# Questions on a minibinder for electron transfer flavoprotein regulatory factor 1 homolog

The starting design is a 92-residue helical minibinder that sits mainly along one helix of its target, electron transfer flavoprotein regulatory factor 1 homolog. All structures and binding effects described here are computed, not measured.

Target: MSQLRSKVISLYKHLQYLGREYPGLNGPQKFRKQIHDAFMNHKDEQDPKKIVALLAQGRYLAKEVEALYSLKKYRSVKQRYSYND

Starting design: MSKKEKKKKLKKDRKEFLKFMDKNIFPVLGGVSKEELKEGKKEFKKILKRYKNPNDFPDAFVEFYRRFRRKREREGKPLKSFFFERNLDSIL

Binder Phe17, Phe20, Pro58 and Phe61 gather around target Leu71, and all but Phe61 also touch target Tyr74. Binder Val28 and Phe83 lie near target Glu64, while binder Asp59 forms a salt bridge with target Arg75. Every mutation is in the binder, and each variant is built on and compared with the reference, the best design so far.

## 1. Position 91

Q: Is valine in place of Ile91 deleterious to binding?

A: No, it is predicted to be neutral. The smaller residue keeps target Leu68 and trades target Leu71 and Arg75 for Pro23 and Lys72, apparently an even exchange. The starting design remains the reference.

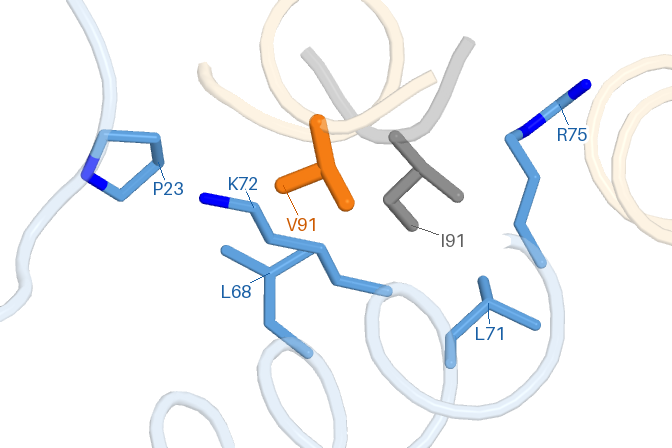
Valine (new, orange) in place of Ile91 (old, gray), with target Pro23, Leu68, Leu71, Lys72 and Arg75 in blue. Here and below, any dashes link polar atoms that lie close in one sampled model; the discussion ignores those that don't recur across predictions.

## 2. Position 61

Q: Would tyrosine in place of Phe61 tighten or loosen the grip on the target?

A: Neither, by prediction. Both rings rest on target Leu71, so the added hydroxyl seems tolerated, although binder Phe83 loses some packing. Phe61 stays.

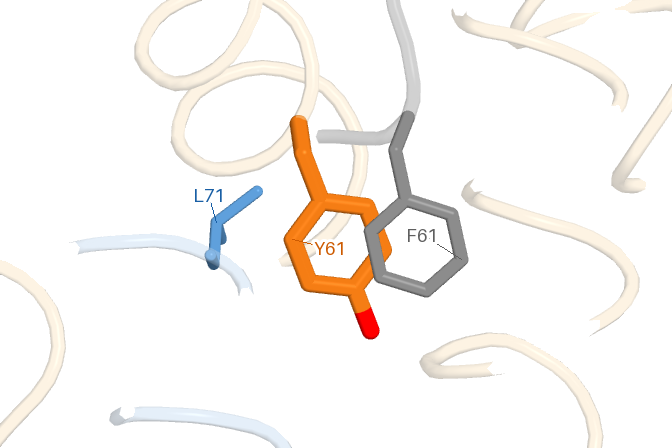
Tyrosine in place of Phe61, with target Leu71.

## 3. Position 83

Q: How would you characterise the impact of isoleucine in place of Phe83 on the bound state?

A: The modelled bound state is stabilised, and this variant becomes the reference. Isoleucine still touches target Tyr22, Leu61, Glu64, Val65 and Leu68, though the backbone hydrogen bond to Glu64 goes. Binder Asn87 now reaches target Pro23 and Leu68, and binder Ser90 gains a backbone hydrogen bond with target Lys72. The smaller hydrophobic side chain may let the adjoining helix settle closer.

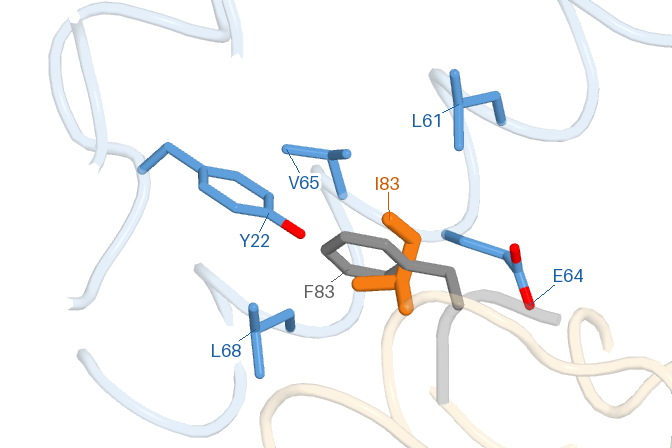
Isoleucine in place of Phe83, with target Tyr22, Leu61, Glu64, Val65 and Leu68.

## 4. Positions 17, 59, 84 and 87

Q: Imagine the reference with threonine in place of Phe17, isoleucine in place of Asp59, histidine in place of Phe84 and glutamine in place of Asn87. How would its affinity compare?

A: Predicted affinity is far lower, and the variant is dropped. The old residues supply packing on target Leu68, Leu71 and Tyr74, the salt bridge to target Arg75 and a hydrogen bond to target Tyr22. The variant cannot be placed reliably, and no single mutation can be blamed.

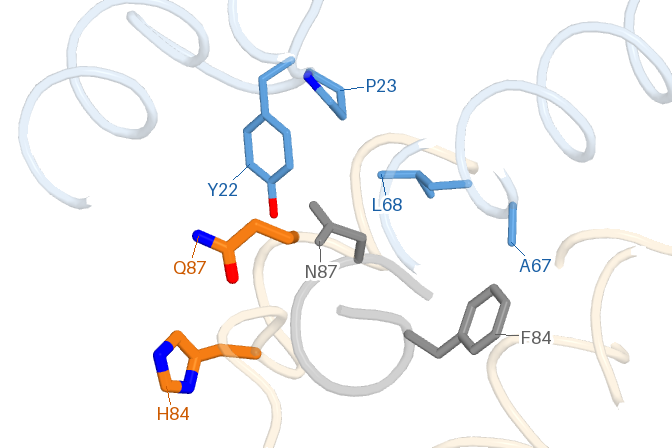
Glutamine in place of Asn87 and histidine in place of Phe84, with target Tyr22, Pro23, Ala67 and Leu68.

## 5. Positions 57, 61, 83 and 92

Q: Is a variant with isoleucine in place of Phe57, histidine in place of Phe61, leucine in place of Ile83 and histidine in place of Leu92 worth pursuing?

A: No, it is predicted to bind far worse, and how it would sit is unclear. A polar histidine beside target Leu71 may contribute, as may reshaping the contact with target Leu61 and Val65, but the effects cannot be separated.

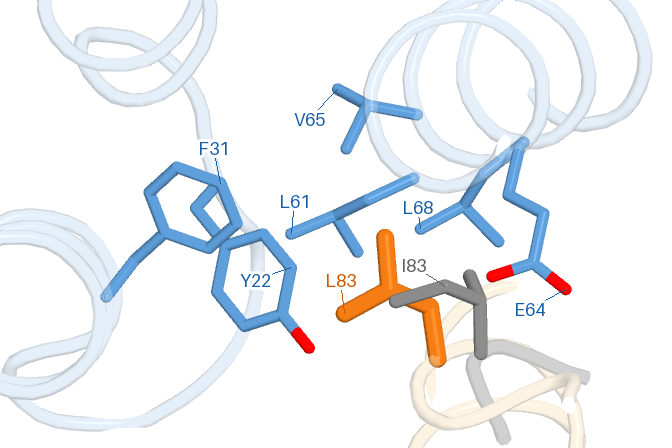
Leucine in place of Ile83, with target Tyr22, Phe31, Leu61, Glu64, Val65 and Leu68.

## 6. Position 25

Q: Can you tell me whether valine in place of Ile25 improves or worsens binding?

A: Neither; it looks neutral in the prediction and is not adopted here. Contact moves from target Ala67 to Leu71, exchanging one nonpolar partner for another.

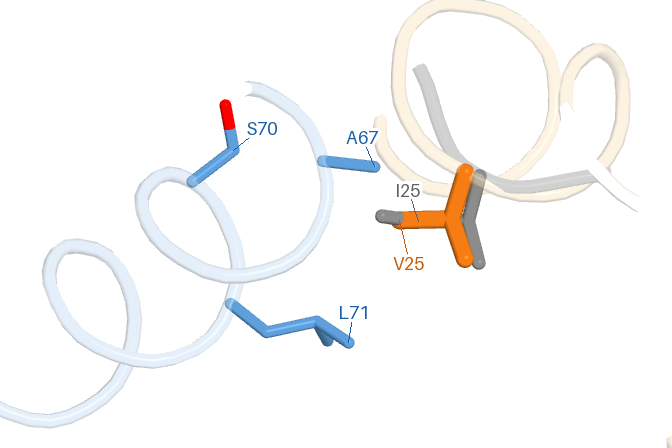
Valine in place of Ile25, with target Ala67, Ser70 and Leu71.

## 7. Position 17

Q: Is tyrosine in place of Phe17 deleterious to binding?

A: Yes, it is predicted to be deleterious, so Phe17 stays. The ring keeps target Tyr74 but loses target Leu71, perhaps shifting to keep its hydroxyl out of nonpolar surroundings.

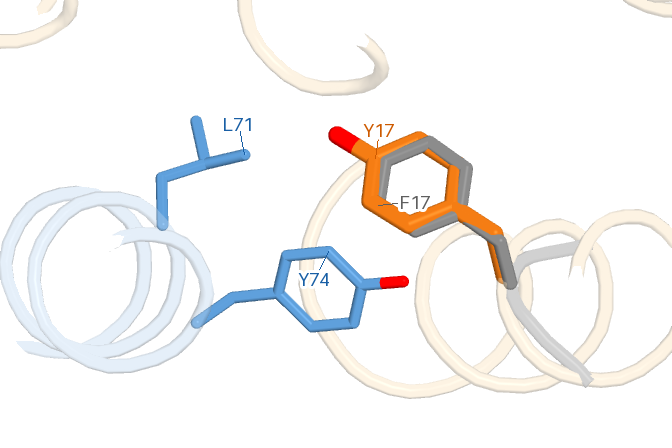
Tyrosine in place of Phe17, with target Leu71 and Tyr74.

## 8. Positions 25, 52, 55 and 82

Q: Would valine in place of Ile25, glutamate in place of Lys52, alanine in place of Asn55 and leucine in place of Phe82 tighten or loosen the grip?

A: They tighten the predicted grip, giving a new reference. Ala55 gives up a hydrogen bond to target Ser82 but adds packing on target Gln79, while binder Asn53 picks up that serine. Val25 moves to target Leu71, Glu52 makes no lasting contact, and Leu82 only grazes target Glu64, where Phe82 has a backbone hydrogen bond. Valine alone looks neutral, so the gain probably involves the other mutations.

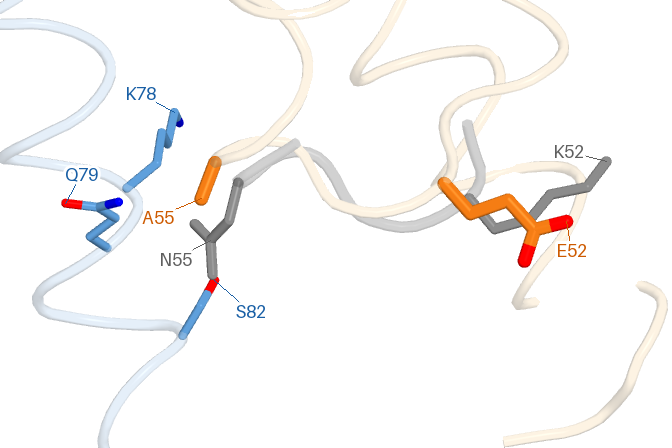
Alanine in place of Asn55 and glutamate in place of Lys52, with target Lys78, Gln79 and Ser82.

## 9. Position 85

Q: How does asparagine in place of Glu85 affect the bound state?

A: The computed bound state is stabilised, and this variant becomes the reference. Neither residue touches the target consistently, so direct contacts do not explain the gain. The binder's tail may sit better: Ile91 and Leu92 gain contacts with target Lys72, although other contacts are lost, including binder Asn87's hydrogen bond to target Tyr22.

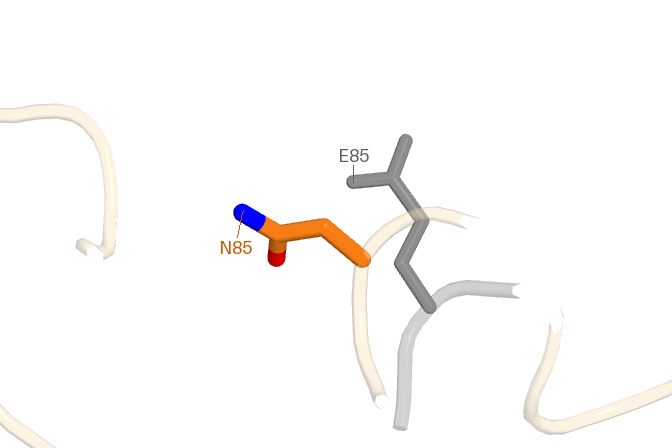
Asparagine in place of Glu85, with no target residue near enough to draw.

## 10. Position 57

Q: Imagine a version differing from the reference only by tyrosine in place of Phe57. How would its affinity compare?

A: Predicted affinity is comparable, and Phe57 stays. The new ring merely brushes target Tyr74, and binder Pro58 loses that contact too, suggesting some slack here.

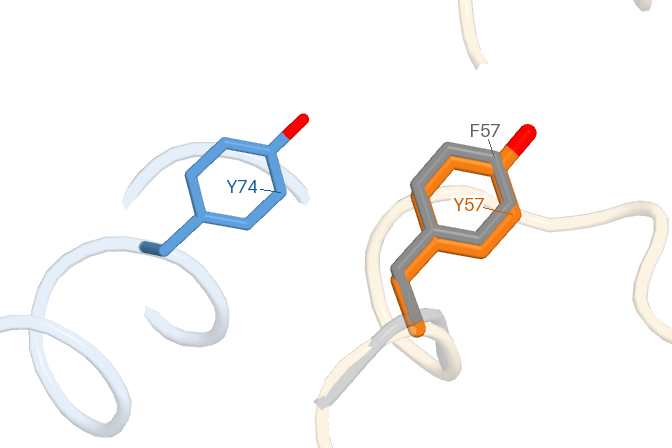
Tyrosine in place of Phe57, with target Tyr74.

## 11. Position 21

Q: Is the variant with histidine in place of Met21 worth pursuing?

A: No, it is expected to bind far worse. Histidine lies against target Leu71, which methionine only skims, while binder Val28 loses its packing on target Tyr60. A rigid, polar ring may disrupt the hydrophobic cluster despite making more contact.

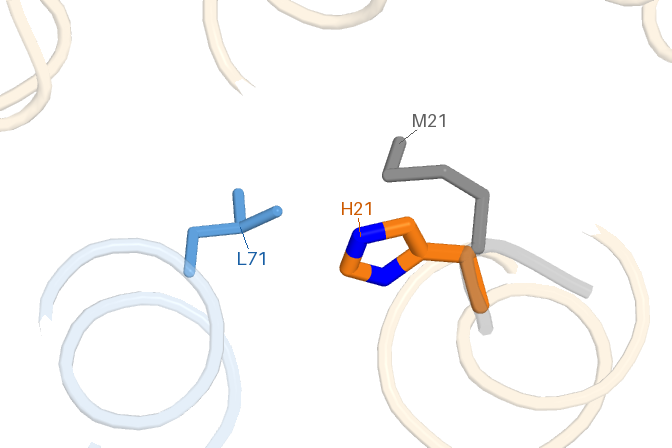
Histidine in place of Met21, with target Leu71.

## 12. Position 91

Q: Does leucine in place of Ile91 improve or worsen binding?

A: Neither, as computed, so Ile91 stays. Leucine keeps target Pro23, Leu68 and Lys72 and adds target Tyr22. As with valine, the exact aliphatic shape seems to matter little.

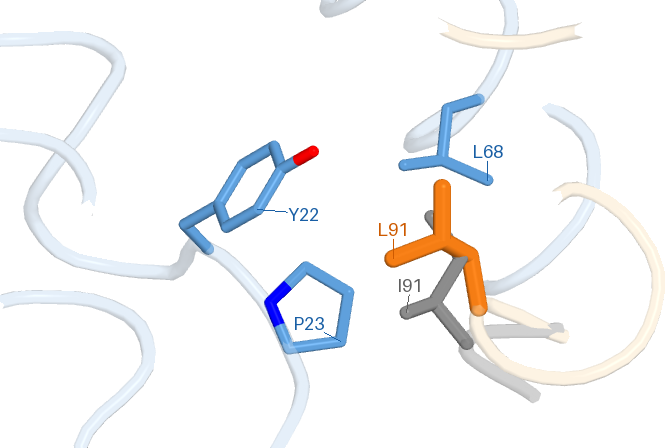
Leucine in place of Ile91, with target Tyr22, Pro23 and Leu68.

## 13. Position 59

Q: Is glutamate in place of Asp59 deleterious to binding?

A: No, the predicted effect is neutral, and Asp59 stays. Both acids pair with target Arg75, whose flexible side chain probably accommodates the extra length.

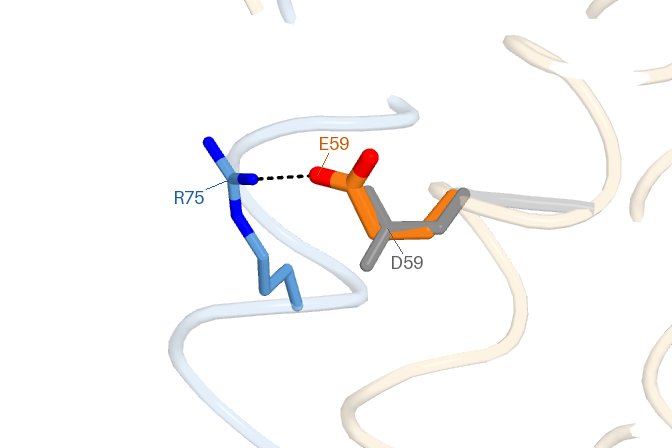
Glutamate in place of Asp59, with target Arg75.

## 14. Positions 16, 55, 91 and 92

Q: Would glutamine in place of Glu16, arginine in place of Ala55, glutamate in place of Ile91 and glutamine in place of Leu92 tighten or loosen the grip?

A: They greatly loosen the modelled grip and are discarded. Position 16 loses its salt bridge to target Lys78, and Arg55 brings positive charge beside that lysine while losing a backbone hydrogen bond with target Arg75. The now polar positions 91 and 92 let go of target Leu68 and its neighbours. Any of these could contribute.

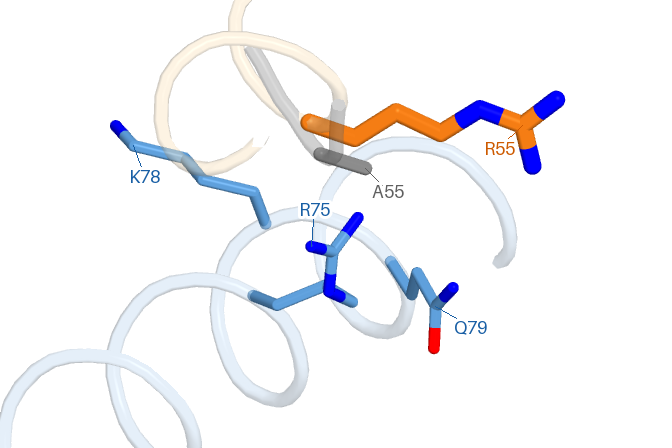
Arginine in place of Ala55, with target Arg75, Lys78 and Gln79.

## 15. Position 20

Q: How would you characterise the impact of glutamate in place of Phe20?

A: The predicted bound state is destabilised, so Phe20 stays. Phenylalanine covers target Ser70, Leu71 and Tyr74, whereas glutamate holds none of them, probably because its charge prefers water. A new salt bridge between binder Asp13 and target Lys78 apparently cannot compensate.

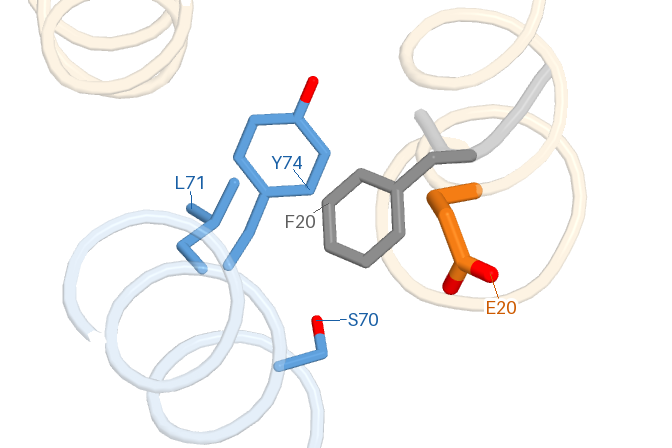
Glutamate in place of Phe20, with target Ser70, Leu71 and Tyr74.

## 16. Position 53

Q: Imagine the reference with serine in place of Asn53. How would its affinity compare?

A: Computed affinity is roughly unchanged, and the reference stands. Neither polar loop residue holds the target steadily here, and a new backbone hydrogen bond between binder Lys80 and target Tyr60 brings no evident benefit.

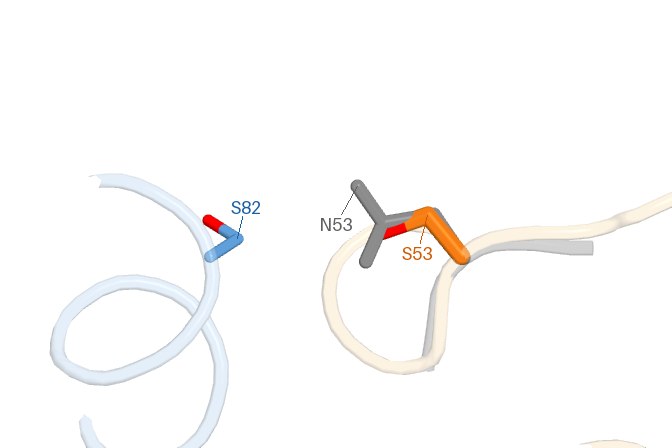
Serine in place of Asn53, with target Ser82.

## The best design and what the target wants

The best design is variant 9, predicted to bind far better than the start. It carries Val25, Glu52, Ala55, Leu82, Ile83 and Asn85.

Final design: MSKKEKKKKLKKDRKEFLKFMDKNVFPVLGGVSKEELKEGKKEFKKILKRYENPADFPDAFVEFYRRFRRKREREGKPLKSLIFNRNLDSIL

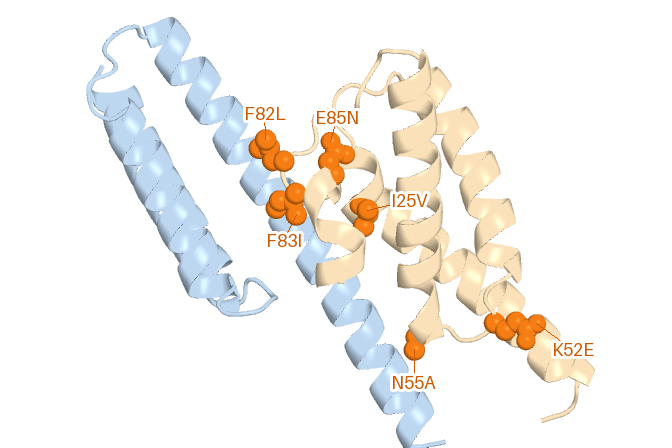
The final complex, with the target pale blue, the binder pale orange and the mutated side chains as orange spheres.

The predictions favor hydrophobic cover over target Leu68, Leu71 and Tyr74: phenylalanine at binder positions 17 and 20, phenylalanine or tyrosine at 57 and 61, and an aliphatic residue at 91, supported by Phe84 and Leu92. Binder position 83, facing target Leu61 and Val65, does better with isoleucine than phenylalanine. At the basic end of the site, either acid at binder position 59 pairs with target Arg75, and binder Glu16 meets target Lys78. Away from direct contact, asparagine is preferred to glutamate at binder position 85.

The predictions disfavor added polarity around target Leu71, specifically tyrosine at binder position 17, glutamate at 20 and histidine at 21. Polar residues at binder positions 91 and 92 also look risky, though they appear only alongside other mutations.